A histidine, set in a loop between helices and flanked by acidic residues, was the most distinctive feature of this site on a bacterial HTH IS408-type domain-containing protein. The binder was an antibody Fv. Every structure and binding effect described here was predicted by computation, and none was measured.

Target sequence: MATKRIAMRQLREILRLRLHAKLSMRQIKDSLRLSLGAIQKAVSKAEELDLHWDTIEQLDNTQLAAKIYPQADSVKSSTKVLPDWVEVYQELQI

Starting Fv: VH: DVQLKQSGPGLVQPSQSLSITCTVSGFSLTSYSVHWVRQSPGKGLEWLGVILSDGTPNYNAAFISRLTISKDNSKSQVFFKMNSLQANDTGIYYCGRLSKNGAMDYWGQGTSVTVSS VL: DIQMTQTTSSLSASLGDRVTISCRASQDIYNFLNWYQQKPDGTVKLLIYYASQLQSGVPSRFSGSGSGTDYSLTISNLEQEDIATYFCQQSLRLSRTFGGGTKLEIK

A model of the two together, with the target as the first chain:
């Protein structure tokens, strides 16, 4: 399955609906019209990390992306291992 | 008042098991996760694992084969069990609550564990 | 694994001094950095979370700063009760890692 690179606004809404509003995965999918895979990846990571909505509201987009979409290594040199959120954020800026 | 009180034996023979009970008050185990950390002379502070509010445990990969963390929400108790202790497992073992901001804001008093040879 | 380094293992200062304890991460941790105080009796207390946010009930003479890989804890106007070992911790990953600690002694 290809990595789903969603906008940070969509990521925040997924997490709000799951962690704040307490919706099920199916309810979130129906509400946002996103693939279940993208929703499940974000929600599963947030639950594993025990992220609370209060924390998420305080994070900027770089910090939230670093939590949800961690890189396997921390190489800062431009390589193809750059964090997905950086690439997605830059492509989706409007 | 948020408190975590630890109980369990302090002296353990090699290859035996360590059991620690962390009894919490002032908060619900259904609302906060409880993390486990140890401090040893050789490795300092090490994160060992967590029991999440929903009852899911997660473990440090180095300990997953011999560590079990569980809880009883109604008794406000978290249970830590580690098998096959060796001398380098000597240290102080702590339980702690994870705050809504992602840090351990309240810690138990610590359980000093000595593994005699 | 993210390694956390506190190069100063012990530090001596006088009452009323200002001290700074350094912590370095092996990679960017995006301000997911906590500071803890461990008293000689083994009790542990959260001081700073999120690199710079003061935990409720902690005296304002404690402050945190830094970003990226380099972080610091500053204690102004040292008091006798500040005798302790101070640990940094990254909380970017579920598997937390800690610095080696800096033991503070009062002259």
């Amino acid at each position: 399955m290809a990595t789903k690179r969603i906008a940070m606004r969509q990521l925040r809404e997924i997490l709000r609906l799951r962690l704040h509003a307490k919706l099920s995965m199916r309810q979130i999918k129906d509400s946002l019209r996103l693939s279940l895979g993208a929703i499940q990846k974000a929600v599963s990571k947030a639950e594993e990390l025990d992220l609370h909505w209060d924390t998420i509201e305080q994070l900027d987009n770089t910090q939230l992306a670093a939590k949800i979409y961690p890189q396997a290594d921390s190489v800062k040199s431009s390589t193809k291992v750059l964090p997905d959120w950086v690439e997605v954020y830059q492509e989706l800026q409007i | 008042d948020v408190q975590l009180k630890q109980s369990g034996p302090g002296l353990v023979q090699p290859s035996q098991s360590l059991s620690i009970t962390c009894t919490v008050s002032g908060f619900s185990l259904t609302s906060y996760s409880v993390h486990w950390v140890r401090q040893s002379p050789g490795k300092g502070l090490e994160w060992l694992g967590v029991i999440l509010s929903d009852g899911t445990p997660n473990y440090n990969a180095a300990f997953i084969s011999r560590l079990t963390i569980s809880k009883d929400n109604s008794k406000s108790q978290v249970f830590f069990k580690m098998n096959s202790l060796q001398a380098n497992d000597t240290g102080i073992y702590y339980c702690g609550r994870l705050s809504k901001n992602g840090a351990m804001d309240y810690w138990g008093q610590g359980t000093s564990v000595t593994v005699s040879s | 694994d993210i390694q956390m380094t506190q190069t100063t293992s012990s530090l001596s200062a006088s009452l009323g001094d200002r001290v700074t304890i350094s912590c370095r991460a092996s990679q960017d941790i995006y301000n997911f950095l906590n500071w803890y105080q461990q008293k000689p009796d083994g009790t542990v207390k959260l001081l700073i979370y999120y690199a710079s946010q003061l935990q409720s009930g902690v005296p304002s003479r404690f402050s945190g700063s830094g970003s990226g890989t380099d972080y610091s804890l500053t204690i102004s106007n040292l008091e006798q009760e500040d005798i302790a070992t101070y640990f940094c911790q990254q909380s970017l990953r579920l598997s937390r890692t800690f610095g080696g600690g800096t033991k503070l002694e009062i002259k």

Numbering runs sequentially along each chain, not by an antibody scheme. Antibody residues are marked heavy or light, and all others belong to the target. In the starting model, the heavy chain met Asp50 and His52 in the loop and reached on to Thr55 and Gln58. The light chain covered Leu59 through Lys67 and also touched Glu48. Each round was compared with the baseline, the best design up to that point, initially the starting Fv.

Round 1 combined heavy K100S in CDR-H3 with light L94Y in CDR-L3. Heavy Lys100 had leaned on His52 and hydrogen-bonded to it, with a backbone-mediated bond to Thr55, while light Leu94 had rested against Glu48. The variant ranked far worse and was dropped. It had no reliable binding pose, so neither new contacts nor the share owed to each substitution could be read.

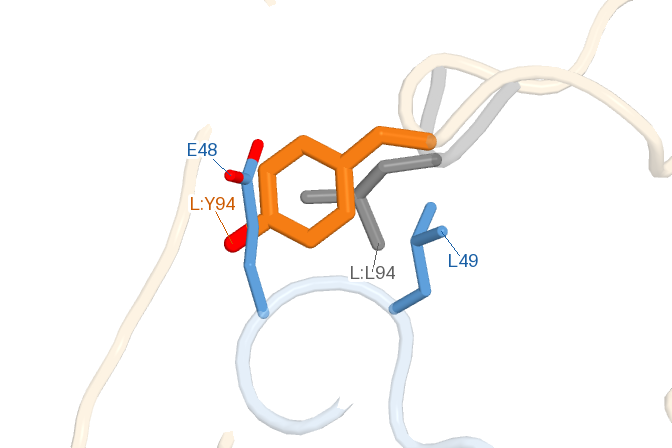
Light L94Y near Glu48 and Leu49, overlaid on the baseline pose, with the old side chain gray, the new one orange and target residues blue. Dashes in these pictures mark polar contacts in a single prediction; the text goes by what most predictions agree on, which may be fewer bonds.

Round 2 paired heavy K100S with heavy S33G in CDR-H1. The lysine had engaged His52 and Thr55, and heavy Ser33 had hydrogen-bonded to Asp50. This pair also ranked far worse, leaving the baseline unchanged. No trustworthy complex emerged. Trimming both side chains may have left too little hold on the target's loop.

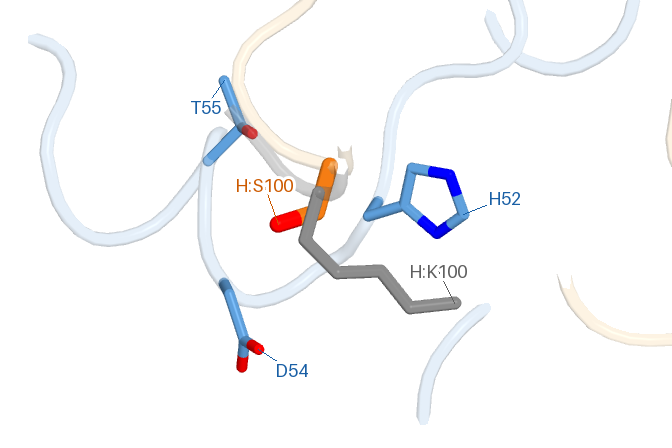
Heavy K100S near His52, Asp54 and Thr55, overlaid on the baseline pose.

In round 3, heavy K100S came with heavy G102D and light N31G. Beyond the lysine's contacts with His52 and Thr55, little was engaged: heavy Gly102 had grazed Thr55, and light Asn31 had grazed Gln63. The design ranked better, and all three substitutions entered the baseline. Heavy Ser100 still lay against His52 and kept the backbone bond to Thr55, light Gly31 made no lasting contact, and heavy Asp102 formed a salt bridge with Lys67. That bridge was a plausible source of the gain, since Lys67 had started out close to another positive charge, light Arg96. It might also explain why heavy K100S was tolerated this time.

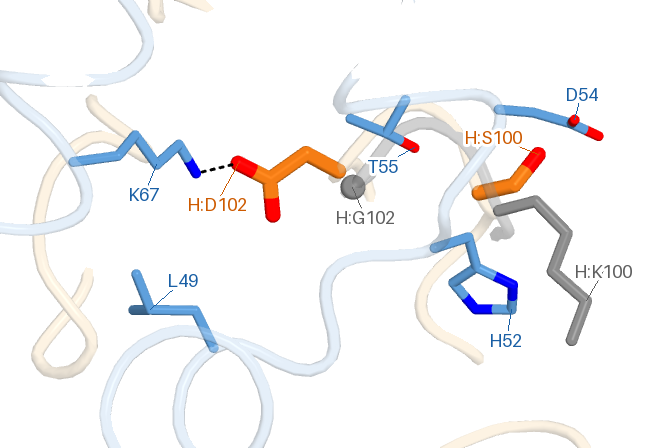
Heavy K100S and G102D with His52, Thr55 and Lys67.

Round 4 tried heavy D102N and light Y30P. The aspartate had supplied the bridge to Lys67, and light Tyr30 in CDR-L1 had covered Thr62 and Ala66, with a backbone bond to Gln63. The result ranked far worse and was discarded. The model settled on no dependable pose. Asparagine lacks the charge for a salt bridge, while proline gives up the aromatic face and the backbone NH, so either could have contributed.

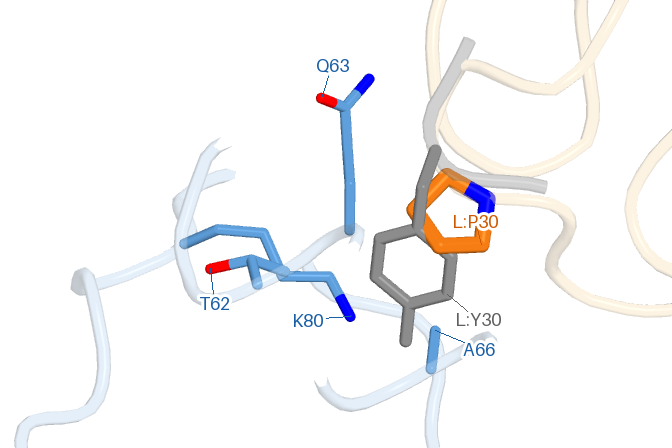
Light Y30P with Thr62, Gln63 and Ala66.

Heavy N101Y and light F32E made up round 5. Heavy Asn101, bonded to Gln58 at the start, no longer had a persistent contact, whereas light Phe32 sat against Leu59, Gln63 and Lys67. Against the baseline, the pair ranked far worse and was not kept. Its placement on the target was uncertain. A glutamate might seem a good partner for Lys67, but it would be a poor cover for the hydrophobic Leu59.

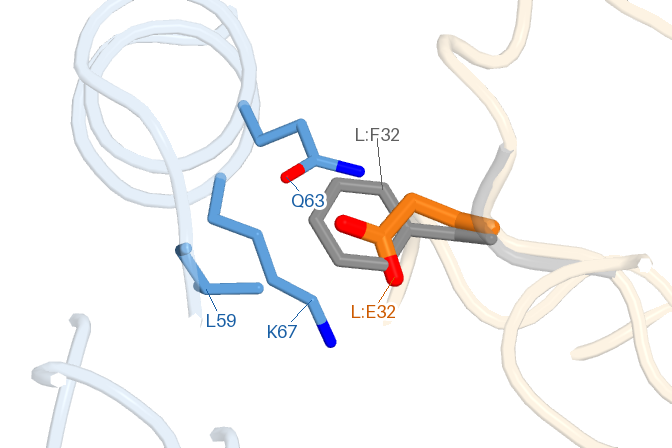
Light F32E near Leu59, Gln63 and Lys67, overlaid on the baseline pose.

Round 6 took light F32E together with light R93I, replacing the ring at Leu59, Gln63 and Lys67 and an arginine that had lain against Pro70. Again the variant ranked far worse, and the baseline stood. No credible pose was found. Light F32E was common to this round and the previous one, which cast suspicion on losing the ring without clearing either partner substitution.

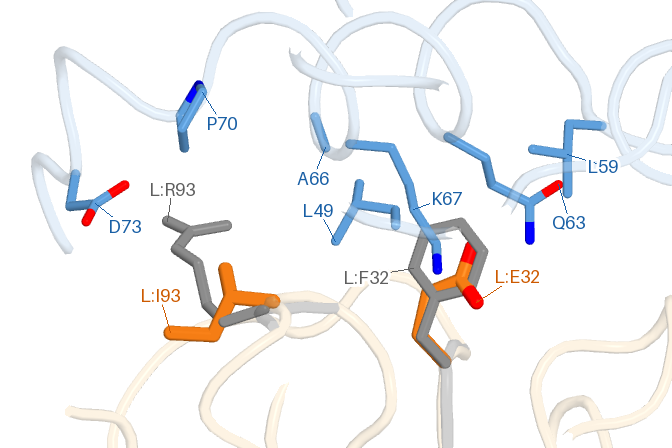
Light F32E and R93I near Leu59, Gln63, Lys67 and Pro70, overlaid on the baseline pose.

Round 7 introduced heavy Y32G, light Y50A and light S91L. Heavy Tyr32 had only brushed Asp50, light Tyr50 had brushed Thr55 and Gln58, and light Ser91 had made a backbone bond with Lys67. Together they ranked far worse and were set aside. With no reliable complex to inspect, the cause stayed open. Leucine may have crowded Lys67, or the lost rings may have supported their own loops.

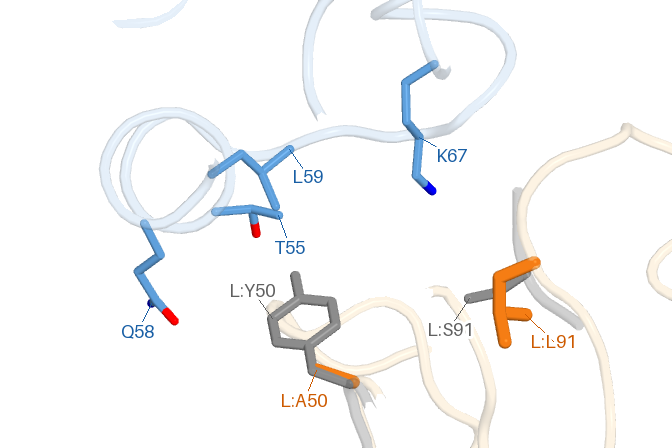
Light S91L and Y50A near Thr55, Gln58, Leu59 and Lys67, overlaid on the baseline pose.

The substitutions in round 8 were heavy S33V and light F32S. Heavy Ser33 had bonded to Asp50 through both side chain and backbone, and light Phe32 had spanned Leu59, Gln63 and Lys67. This design ranked far worse, so neither was retained. Its pose was unresolved. A small neutral replacement for light Phe32 had fared no better than an acidic one, suggesting a need for the ring's nonpolar bulk, though the branched valine might also have fitted badly beside Asp50.

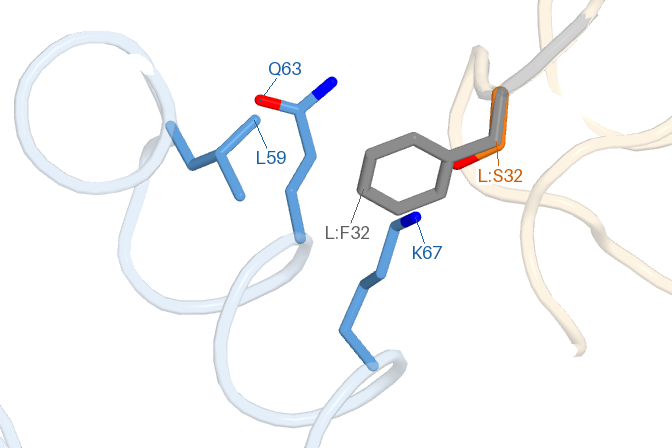
Light F32S near Leu59, Gln63 and Lys67, overlaid on the baseline pose.

Round 9 brought heavy S100D, light Y30F and light Y50N. Heavy Ser100 had contacted His52 and Thr55, light Tyr30 had met Thr62, Gln63 and Ala66, and light Tyr50 had skimmed Thr55 and Gln58. The variant ranked about the same and did not displace the baseline. Heavy Asp100 hydrogen-bonded to His52 and preserved the Thr55 bond. Light Phe30 kept the tyrosine's contacts and added Asp73, while light Asn50 made none that lasted. The hydroxyl of light Tyr30 therefore looked dispensable, unless gains and losses had cancelled.

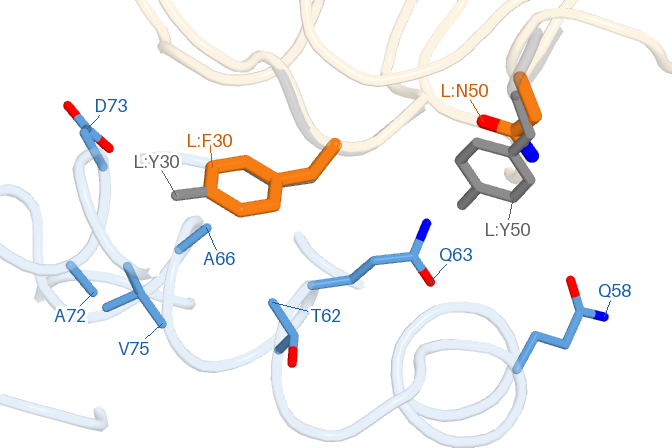
Light Y30F and Y50N with Gln58, Thr62, Gln63, Ala66 and Asp73.

Round 10 made heavy S99G in CDR-H3 and light Q53R in CDR-L2, where neither old residue had held a stable target contact. The pair ranked better and was carried forward. Light Arg53 hydrogen-bonded to Gln58, and heavy Gly99 just reached His52. Elsewhere, heavy Tyr32 settled against His52, heavy Ser53 bonded to Asp50 and light Tyr50 met Leu59, although light Leu92 stopped resting on Lys67. The arginine's reach and the glycine's flexibility may both have helped the loops seat.

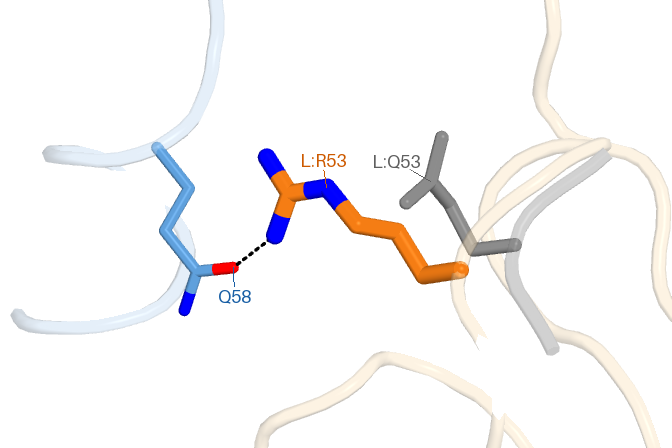
Light Q53R with Gln58.

Round 11 tested heavy S33G, heavy T56G and light L94Y. Heavy Ser33 had been nestled against Asp50 and bonded to it, heavy Thr56 had no regular partner, and light Leu94 had touched Glu48. The ranking was essentially unchanged, as was the baseline. Heavy Gly33 retained the backbone bond to Asp50, and light Tyr94 still met Glu48. Light Arg93 gained a bond to the Ala66 backbone, but heavy Asp54 came near the like-charged Glu47, possibly offsetting it. Heavy S33G and light L94Y, both part of earlier large drops, were tolerated in this setting.

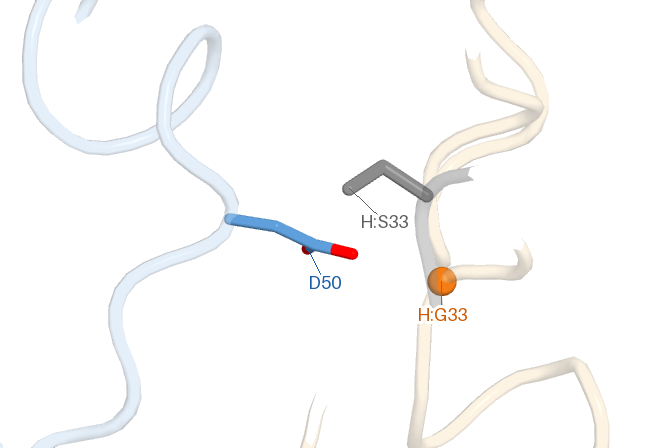
Heavy S33G with Asp50.

In round 12, heavy G99L and heavy D102N replaced the glycine that skirted His52 and the aspartate that bridged to Lys67. The design ranked worse and was left behind. Neither new residue kept a steady contact. The pose shifted, heavy Tyr32 left His52, and heavy Ser33 lost its packing and backbone bond with Asp50. As in round 4, the decline was consistent with Lys67 needing an acidic partner, but the leucine could also have distorted CDR-H3.

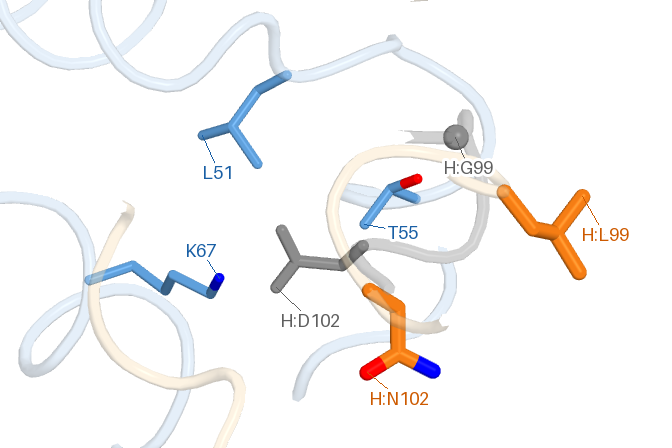
Heavy D102N and G99L with Leu51, Thr55 and Lys67.

Round 13 joined heavy S33G to heavy M104L. The serine had pressed on Asp50 and hydrogen-bonded to it, while the methionine had no consistent target contact. This combination ranked better and became the baseline. Heavy Gly33 kept only the backbone bond, and heavy Leu104 stayed off the target, so the contacts did not explain the gain. Improved packing at the base of CDR-H3 was one possibility.

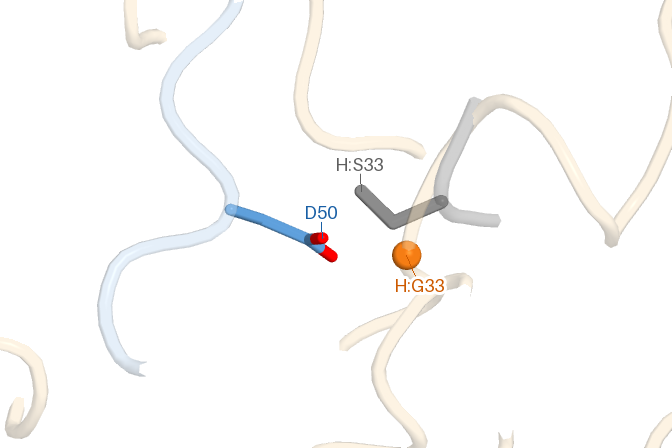
Heavy S33G beside Asp50.

Round 14 changed the light chain with Y50F and S95P. Light Tyr50 had lain across Gln58 and Leu59, and light Ser95 had made no sustained contact. The variant ranked better, and both substitutions were adopted. Light Phe50 covered the same residues, and light Pro95 remained off the target. The heavy chain's hold rearranged: heavy His35 bonded to Asp50, and heavy Leu98 packed against Asp50 and made a backbone bond with His52. Meanwhile, heavy Gly33 and heavy Ser53 lost backbone bonds to Asp50, and heavy Leu52 left Glu48. Proline may have stiffened CDR-L3, and a less polar ring may have suited Leu59, but the effects were not separated.

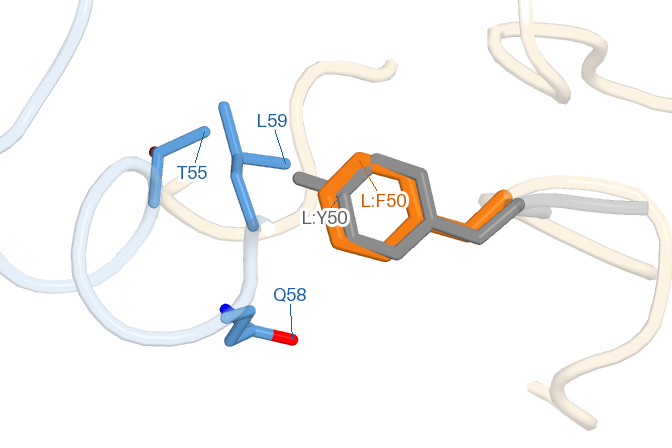
Light Y50F with Thr55, Gln58 and Leu59.

Round 15 examined heavy L52F in CDR-H2 and light G31N, a return to the starting residue. Heavy Leu52 had rested on Asp50, and light Gly31 had only grazed Gln63. The design ranked level with the baseline and was not taken up. Heavy Phe52 spread over Glu47, Glu48 and Asp50, while light Asn31 remained marginal at Gln63. The wider coverage apparently added little, perhaps because acidic side chains offer a ring little hydrophobic surface.

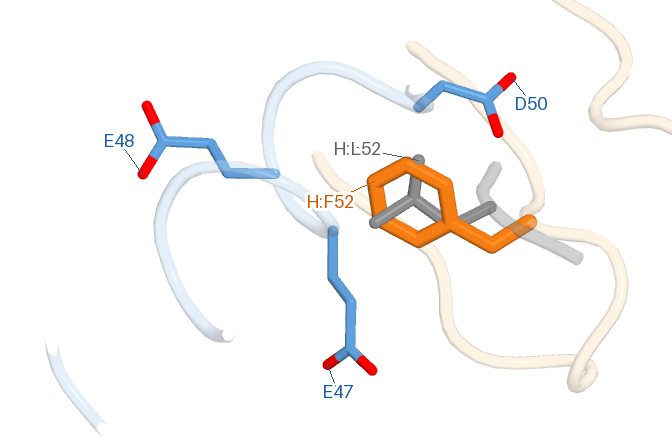
Heavy L52F with Glu47, Glu48 and Asp50.

The best design overall came from round 14. It ranked far better than the start and had a confidently predicted interface. It carried heavy S33G, S99G, K100S, G102D and M104L, with light N31G, Y50F, Q53R and S95P.

Final Fv: VH: DVQLKQSGPGLVQPSQSLSITCTVSGFSLTSYGVHWVRQSPGKGLEWLGVILSDGTPNYNAAFISRLTISKDNSKSQVFFKMNSLQANDTGIYYCGRLGSNDALDYWGQGTSVTVSS VL: DIQMTQTTSSLSASLGDRVTISCRASQDIYGFLNWYQQKPDGTVKLLIYFASRLQSGVPSRFSGSGSGTDYSLTISNLEQEDIATYFCQQSLRLPRTFGGGTKLEIK

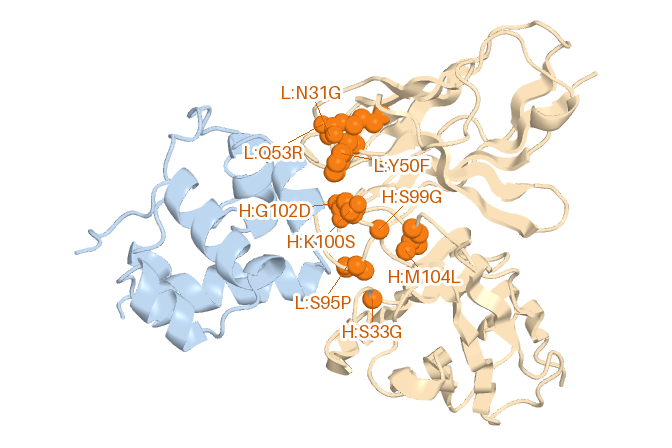
The final complex, with the target pale blue, the Fv pale orange and side chains that differ from the start as orange spheres.

Although no substitution was tested alone, the predictions favored a consistent pattern. Lys67 was best met by an acid, heavy Asp102, supported by a backbone bond from light Ser91 and packing from light Leu92. The stretch from Gln58 to Ala66 suited aromatic rings at light positions 30, 32 and 50, with the long hydrogen-bond donor light Arg53 reaching Gln58. At the target's loop, the preferred design bonded Asp50 through heavy His35 and flanked it with heavy Leu52 and heavy Leu98. It met His52 with heavy Tyr32 and heavy Ser100, and had glycines at heavy positions 33 and 99.

The predictions argued against designs that removed the charge at heavy position 102, replaced light Phe32 with a polar residue, or put proline at light position 30. Leucine at heavy position 99 or light position 91 and valine at heavy position 33 were also suspect. Larger rings beside Glu47 and Glu48 brought no predicted advantage.